Scientist: The target is bacterial thioredoxin, and this is its sequence: MAQDAKYVTLTDSNFEQEVLKSDVPVLVDFWAAWCGPCRVIAPVIDELAEEFEGRAKVAKMDVDHNPQTPMAYGIRSIPTLLFFKDGQVVDQMIGGSPSMKKALAAKLEALTAQATA
The binder is a nanobody, numbered sequentially along the chain, and the starting design reads: QVQLQESGGGLVQAGGSLRLSCTASGRTSGINGMGWFRQAPGKDREFVAAIRWSDGDTDNAGSVKGRFTISRDNAKNTVYLQMNSLKPEDTAVYYCAALVEREDNPYAAEMYWGQGTQVTVSS

Computed backbone of the complex, before any changes:
């Protein structure tokens, strides 16, 4: 099923290892179950995780159950998508527009190209 | 902006019931959902339950499933938390929360918090 998708589930406990110490770029989706726009982009996140497997890490963090990391990064709106490279936030997109897959893919593609160059 | 006002907290014996209410005021047309969190002394704030405004779908924390029921009255911009079979472990300050669509980005929601209402469950 789609729940076996290639994205990584983040917690306050594993964020450093999975995101900050990642050898590839990481896209982090900060979300909550009762957030309408978050549900709109959930299939897009699943597709990106599969599309970029091995080249970038796609991950999700539930802000209801993991309060520390969202606070540390100043997450005030959801969904918020942060792009990490080499342990640093390098880009972001805020909001769950139905049309945002193309923009997200382009940003990830650019980051993976820099990593291979 | 949105303001949230909780009511219905208090002292109750284990096994008892309470009903919390929370009413939103201000820019309520953008509400995406409302819910409840709680915080016991010395612990992090914990998700309890939420209801999505568009379709009434609910989500409950495992620790309260079967005992707490969230419901809503859209016309009054009010959410309710019916708490049954209360345990001393449910003692906490209960915070109402609302996810409200941003004015400058309708595809994003921002969380607003009430001041909290104390629930104390004695054994």
């Amino acid at each position: 099923m789609a729940q076996d998708a290639k994205y990584v589930t983040l917690t306050d406990s594993n964020f450093e290892q999975e995101v900050l110490k990642s050898d590839v770029p990481v896209l982090v989706d900060f979300w909550a179950a009762w957030c309408g726009p978050c549900r709109v982009i959930a299939p897009v996140i699943d597709e990106l995780a599969e599309e970029f497997e091995g080249r970038a890490k796609v991950a999700k963090m539930d802000v209801d159950h993991n309060p520390q990391t969202p606070m540390a990064y100043g997450i005030r709106s959801i969904p918020t998508l942060l792009f990490f490279k080499d342990g640093q936030v390098v880009d972001q997109m805020i909001g769950g527009s139905p049309s945002m897959k193309k923009a997200l893919a382009a940003k990830l593609e650019a980051l993976t190209a820099q990593a291979t160059a | 902006q949105v303001q949230l006002q909780e009511s219905g907290g208090g002292l109750v014996q284990a096994g008892g019931s309470l009903r919390l209410s929370c009413t939103a005021s201000g820019r309520t047309s953008g509400i995406n959902g409302m819910g409840w969190f709680r915080q016991a002394p010395g612990k992090d704030r914990e998700f309890v339950a939420a209801i999505r405004w568009s379709d009434g779908d609910t989500d409950n924390a495992g620790s309260v499933k079967g005992r707490f029921t969230i419901s809503r009255d859209n016309a009054k911009n009010t959410v309710y938390l019916q708490m049954n079979s209360l345990k001393p472990e449910d003692t906490a300050v209960y915070y109402c929360a609302a996810l409200v669509e941003r004015e400058d980005n309708p595809y994003a929601a921002e969380m607003y918090w009430g001041q909290g209402t104390q629930v104390t469950v004695s054994s």
Which part of the target does it face?

Colleague: The surface around the active-site motif, W34-C35-G36-P37-C38, which thioredoxin uses to reduce disulfides in other proteins. W34, P37 and I78 offer nonpolar surface, and so do P67 and M71 nearby. R39 is positively charged, D62 and D64 are negatively charged, and the loop at G95, G96 and S97 exposes backbone.

Scientist: And how does the starting binder meet it?

Colleague: Mostly through CDR3. The binder's L99 lies against W34, C35 and I78, Y107 covers the G95-P98 loop, and A109 pairs backbone to backbone with I78. From CDR2, R52 rests on the target's R39, although the two charges are alike. No assay stands behind any of this: the structures and the effects on binding are all computed by a model.

Scientist: Step 1 is E101R, a charge reversal in CDR3. What does E101 touch?

Colleague: Nothing on the target steadily. The edit is predicted to be neutral, so the incumbent stays the starting design. R101 finds no steady contact either, which probably explains why the charge makes no difference here.

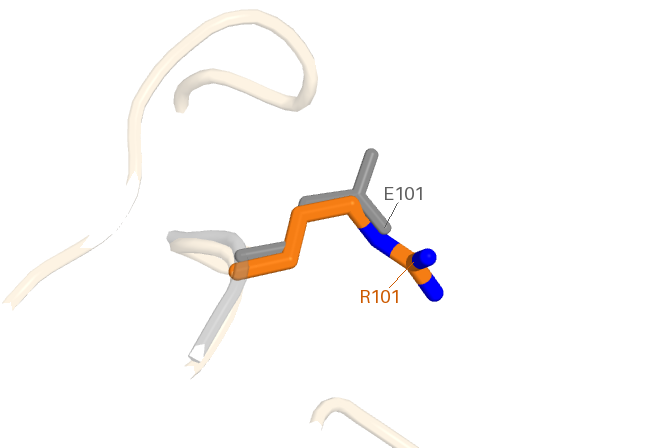
Close-up of E101R, with the old side chain gray and the new one orange; target residues would be blue, but none is close enough to be drawn. The close-ups each come from a single predicted structure, whose polar contacts are dashed; the text counts only contacts that most of the models share.

Scientist: Step 2 is A109Y, also in CDR3. A109 has that backbone pairing with I78. What does a large aromatic ring do there?

Colleague: Predicted binding is weaker, and the incumbent is kept. The pairing with I78 survives and Y109 reaches P37, while the binder's A97 gains contact with W34. But F47, in the framework, loses its contact with D64. The ring is probably too bulky for this spot, costing more in fit than its new contact returns.

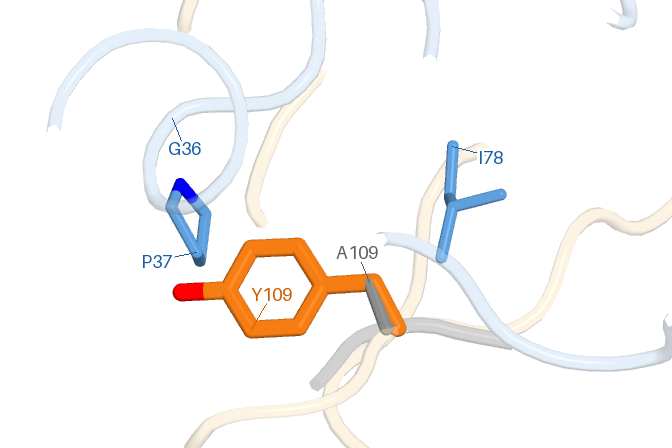
Close-up of A109Y beside the target's G36, P37 and I78.

Scientist: Step 3 is L99S. It swaps the leucine on W34, C35 and I78 for a small polar residue.

Colleague: The variant ranks lower than the incumbent, which again stands. S99 still touches W34 but no longer C35 or I78. A polar side chain is likely a poor match for this largely nonpolar patch.

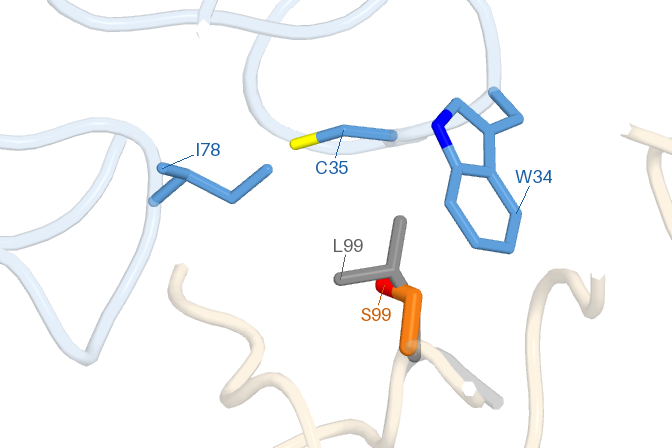
Close-up of L99S beside the target's W34, C35 and I78.

Scientist: Step 4 is Y107W. Y107 lies along G95, G96, S97 and P98 and pairs with G96 through its backbone. Does a bigger aromatic help?

Colleague: Predicted binding is unchanged, and the edit is not carried forward. W107 keeps every one of those contacts, so one flat aromatic ring seems to serve as well as another.

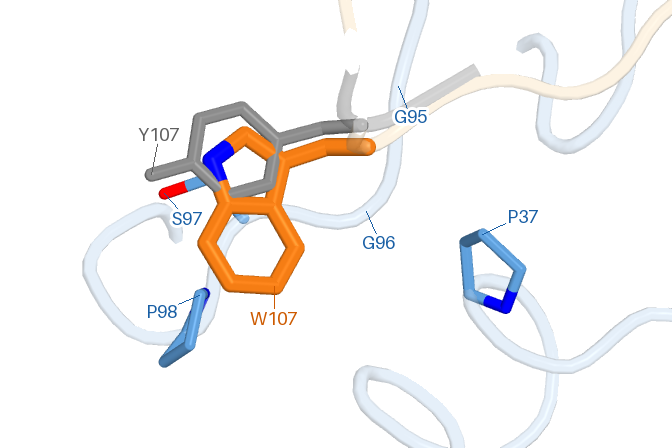
Close-up of Y107W beside the target's P37, G95, G96, S97 and P98.

Scientist: Step 5 tries Y107F at the same place, removing only the hydroxyl.

Colleague: That makes no real difference to predicted binding either, and the incumbent remains. F107 has the same contacts as Y107. The hydroxyl appears dispensable, which suggests that the ring and the backbone pairing matter more.

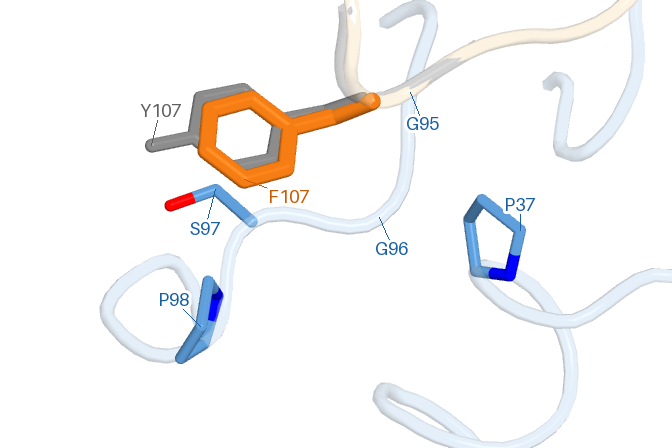
Close-up of Y107F beside the target's P37, G95, G96, S97 and P98.

Scientist: Step 6 joins two edits, N32R and Y107L. N32, in CDR1, only grazes W34, G36 and P37, while Y107 has the loop contacts we just discussed.

Colleague: Together they are predicted to destabilize the complex severely, so neither is kept. The model can't settle on a reliable placement of this variant, so there are no new contacts to interpret. Y107L removes an aromatic ring and N32R adds a positive charge, but the pair can't tell us which does the harm.

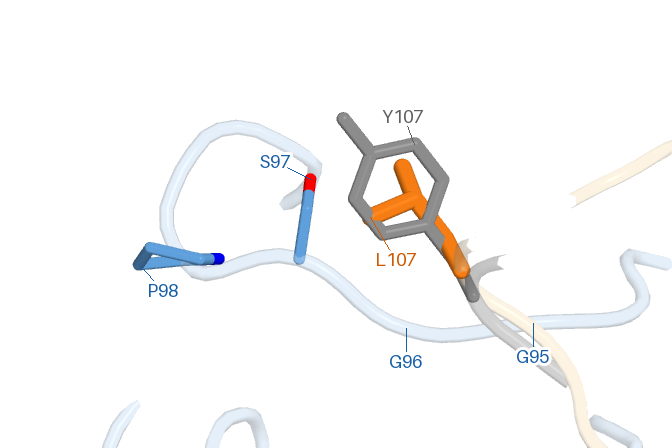
Close-up of Y107L beside the target's G95, G96, S97 and P98.

Scientist: Step 7 is A98G, a tiny trim in CDR3. A98 is at the edge of contact with W34.

Colleague: It is predicted to be neutral, and the incumbent still stands. G98 has the same marginal contact with W34, so there was probably little to lose.

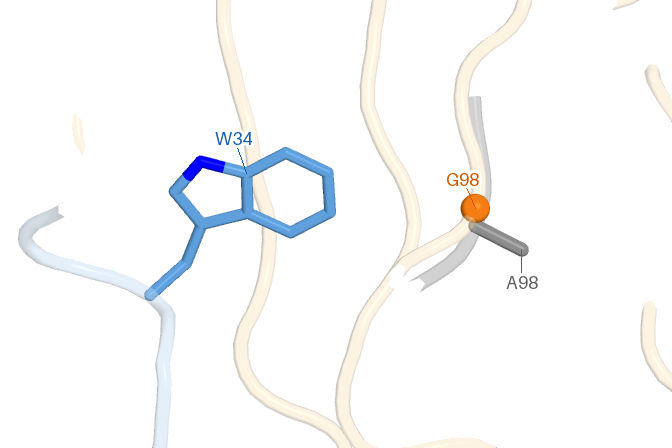
Close-up of A98G beside the target's W34.

Scientist: Step 8 makes two edits to the starting design, R52N and L99G. R52 sits on R39 with like charges close together, and L99 has its nonpolar contacts with W34, C35 and I78.

Colleague: The pair is predicted to be beneficial, and the double variant becomes the incumbent. N52 still touches R39, and its side chain now hydrogen-bonds to the backbone of W34. G99 barely meets W34. Elsewhere, N32 settles on W34 and D57 forms a salt bridge with R39, while F37 loses D64 and D59 comes near the like-charged D62. The hydrogen bond from N52 may be part of the gain, but the two edits aren't separated.

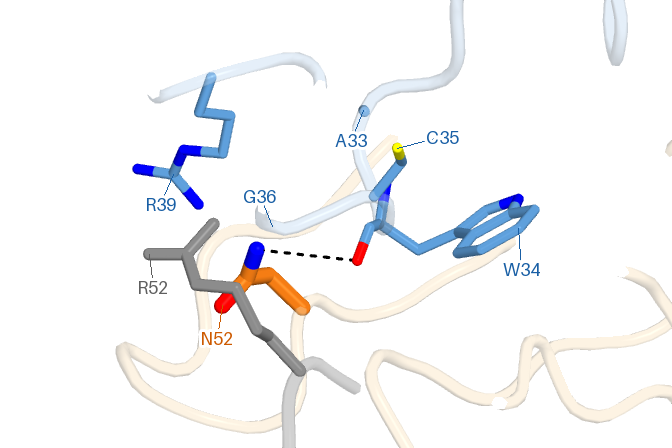
Close-up of R52N beside the target's A33, W34, C35, G36 and R39.

Scientist: Step 9 puts A109D into this new incumbent. A109 now touches W34 as well as pairing with the backbone of I78.

Colleague: Predicted binding is reduced, so A109 stays. D109 keeps both contacts and adds C35 and P37. However, N32 loses its contact with W34 and its hydrogen bond to the backbone of G36. Those losses may outweigh what the aspartate adds.

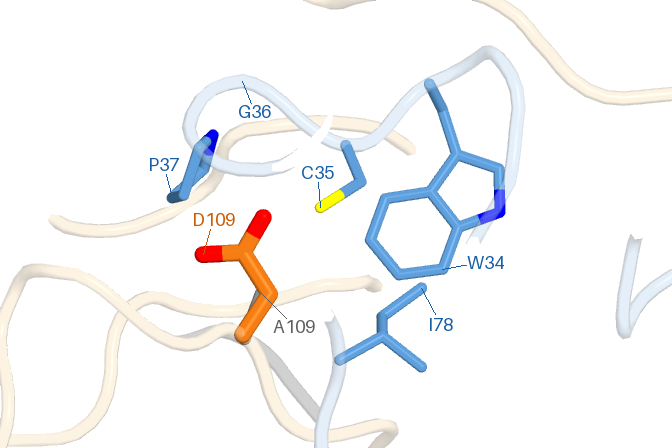
Close-up of A109D beside the target's W34, C35, G36, P37 and I78.

Scientist: Step 10 combines D55S with G99S. D55, in CDR2, has a salt bridge with R39, and G99 hardly touches W34.

Colleague: The double edit is strongly deleterious in the predictions, and the incumbent is unchanged. Once more the model finds no dependable placement, so the contacts can't explain the result. Serine at 55 can't form the salt bridge, which is a plausible cost, but G99S may contribute too.

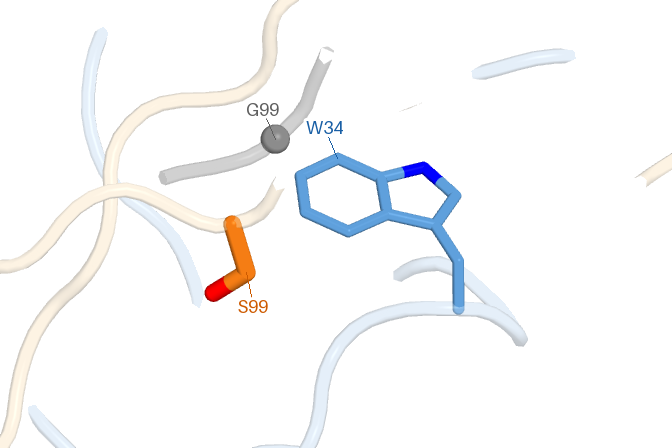
Close-up of G99S beside the target's W34.

Scientist: Step 11 has three edits: N32Q, N52R and A109D. N32 touches W34 and hydrogen-bonds to the backbone of G36. N52 hydrogen-bonds to the backbone of W34 and rests on R39. A109 has W34 and its pairing with I78.

Colleague: The trio ranks higher, and all three edits are carried forward. Q32 just grazes W34. R52 now lies on W34, and its side chain hydrogen-bonds to the backbone of A33. D109 keeps both of A109's contacts.

Scientist: What changes around them?

Colleague: The salt bridges from D55 and D57 to R39 disappear, as does D59's contact with A33. In exchange, the framework moves into play: F37 touches D64, D44 touches Q68, and the backbone of R45 hydrogen-bonds to Q68. That broader framework contact may compensate for the losses. A109D is unfavorable alone at step 9, so its effect seems to depend on its surroundings, and no single edit can take the credit.

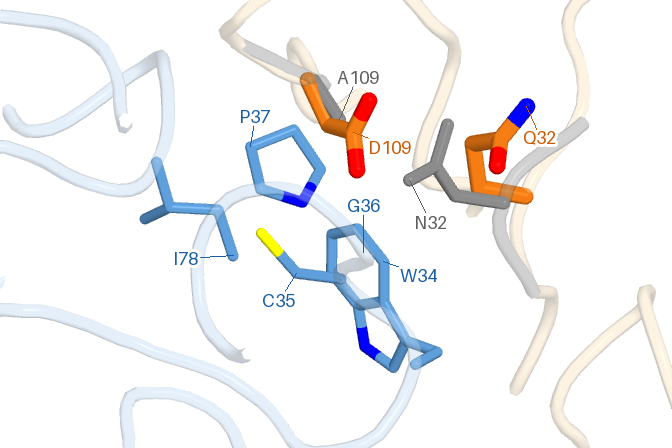
Close-up of A109D and N32Q beside the target's W34, C35, G36, P37 and I78.

Scientist: Step 12 brings back E101R, now in the step 11 incumbent. E101 still has no steady contact.

Colleague: This time the edit is predicted to stabilize the complex, and R101 joins the incumbent. It now lies against P37, which it didn't reach at step 1. The likely reason is that the long arginine side chain gains a contact that the glutamate lacks.

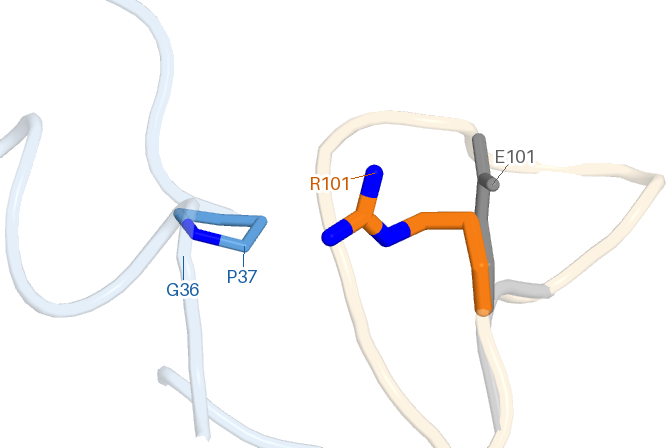
Close-up of E101R beside the target's G36 and P37.

Scientist: Step 13 places two phenylalanines, R101F and D109F. R101 rests on P37, and D109 has W34 plus the backbone pairing with I78.

Colleague: Predicted binding is much weaker, and both edits are dropped. F101 keeps P37, and F109 keeps D109's contacts while adding C35 and the side chain of I78. A50 also gains W34, and Y107 gains P98. Yet F37 loses P67, the backbone of R45 loses its hydrogen bond to Q68, and D59 loses its own to H65. Added aromatic bulk may disturb the fit, though the edits can't be judged separately.

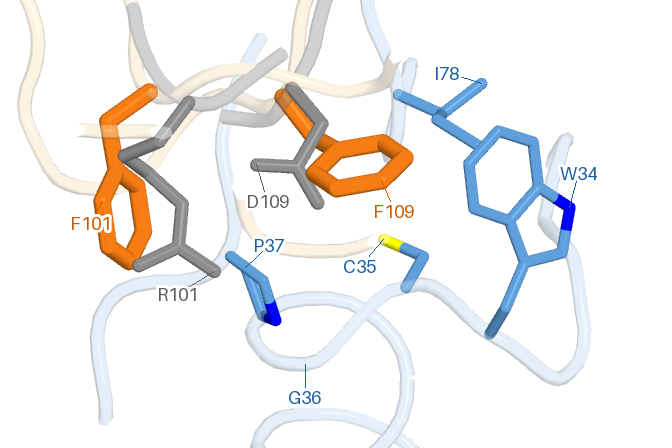
Close-up of D109F and R101F beside the target's W34, C35, G36, P37 and I78.

Scientist: Step 14 is G99Y with D109S. G99 offers only a marginal touch on W34, and D109 is as before.

Colleague: That pair also ranks far lower, and the incumbent holds. Y99 gains a lot locally: A32, W34, I78 and a hydrogen bond to D64. S109 keeps the pairing with I78 but loses W34. A50 reaches W34 and R52 reaches R39, but the same three contacts from F37, R45 and D59 vanish. A large side chain at 99 may cost more in fit than it gains, although D109S could share the blame.

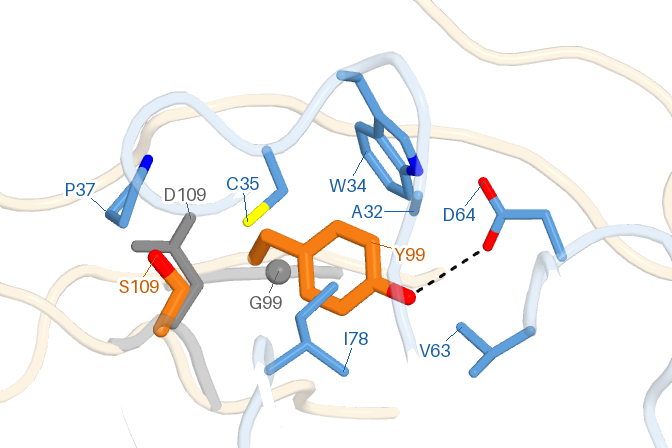
Close-up of D109S and G99Y beside the target's A32, W34, C35, P37, V63, D64 and I78.

Scientist: Step 15 is Q32A alone. Q32 makes only slight contact with W34.

Colleague: Predicted binding holds level, and Q32 is retained. A32 sits more firmly on W34 without the polar group, so glutamine's amide is probably not needed.

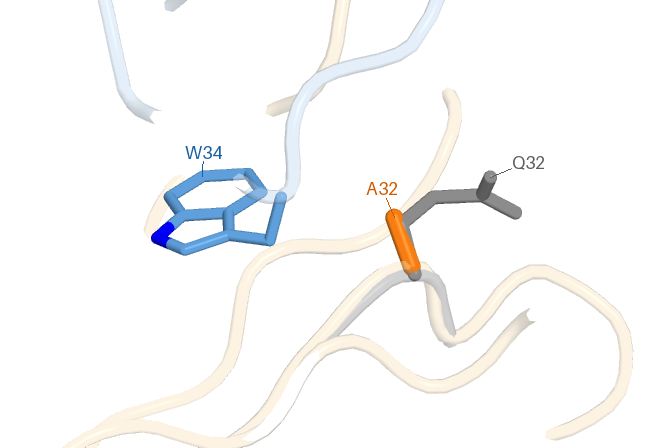
Close-up of Q32A beside the target's W34.

Scientist: Step 16 pairs G99L with R101E, returning both positions to their starting residues. G99 grazes W34, and R101 rests on P37.

Colleague: The combination is predicted to be highly deleterious, and it is rejected. L99 recovers W34, C35 and I78, but E101 touches nothing steadily. D44 gains P67 and a hydrogen bond to Q68, and A50 gains W34. Against that, F37 loses P67, the backbone of R45 loses Q68, and R52 loses its hydrogen bond to the backbone of A33. Losing R101's contact fits the E101R gain at step 12, but G99L may matter as well.

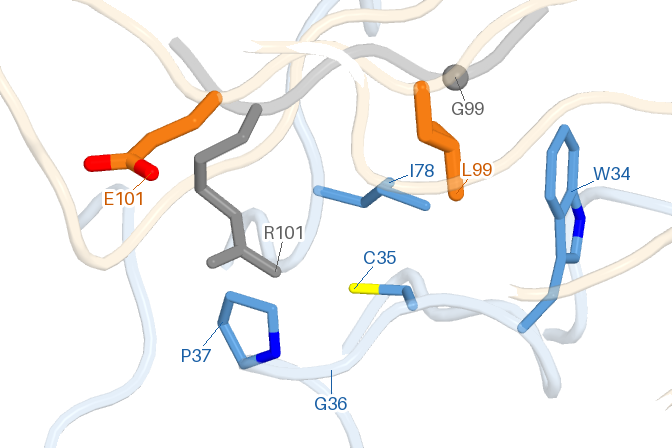
Close-up of G99L and R101E beside the target's W34, C35, G36, P37 and I78.

Scientist: So which design is the overall best?

Colleague: The step 12 design, with predicted binding far stronger than the start. It differs by N32Q, L99G, E101R and A109D; position 52 went from arginine to asparagine and back. Its sequence is: QVQLQESGGGLVQAGGSLRLSCTASGRTSGIQGMGWFRQAPGKDREFVAAIRWSDGDTDNAGSVKGRFTISRDNAKNTVYLQMNSLKPEDTAVYYCAAGVRREDNPYADEMYWGQGTQVTVSS

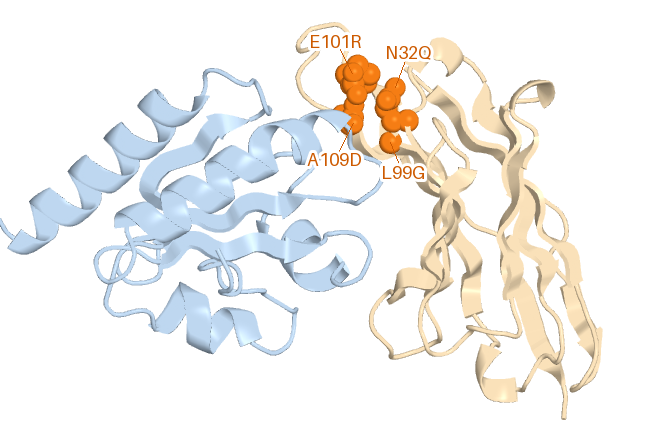
The whole final complex, with the target pale blue, the binder pale orange and the side chains that differ from the start shown as orange spheres.

Scientist: What does this target want from a binder, then?

Colleague: The predictions favor an aromatic residue at 107, lying along G95, G96 and S97. Tyrosine, tryptophan and phenylalanine rank alike, while leucine fails, though only alongside N32R. At 101 they favor arginine over glutamate once the surroundings let it reach P37.

Scientist: And at 99 and 109, where the contacts are richest?

Colleague: More contact there isn't always better. Glycine at 99 is in the best design, and serine, tyrosine and leucine all do badly in later combinations, but none of those three is tested alone against glycine. At 109, keep the backbone pairing with I78 and be wary of large aromatics. Aspartate suits the final background but not the earlier one.

Scientist: What about CDR2 and the framework?

Colleague: At 52, favor a side chain that hydrogen-bonds to the loop backbone at A33 or W34; both asparagine and arginine can. Position 32 is tolerant, at least of glutamine and alanine. Finally, protect the framework side of the interface, where F37 meets D64 and P67 and the backbone of R45 meets Q68. All three double edits tried on the best design lose the P67 and Q68 contacts and rank far lower. That is a correlation, not a proven cause, but it warns against buying local contact at the expense of the overall fit.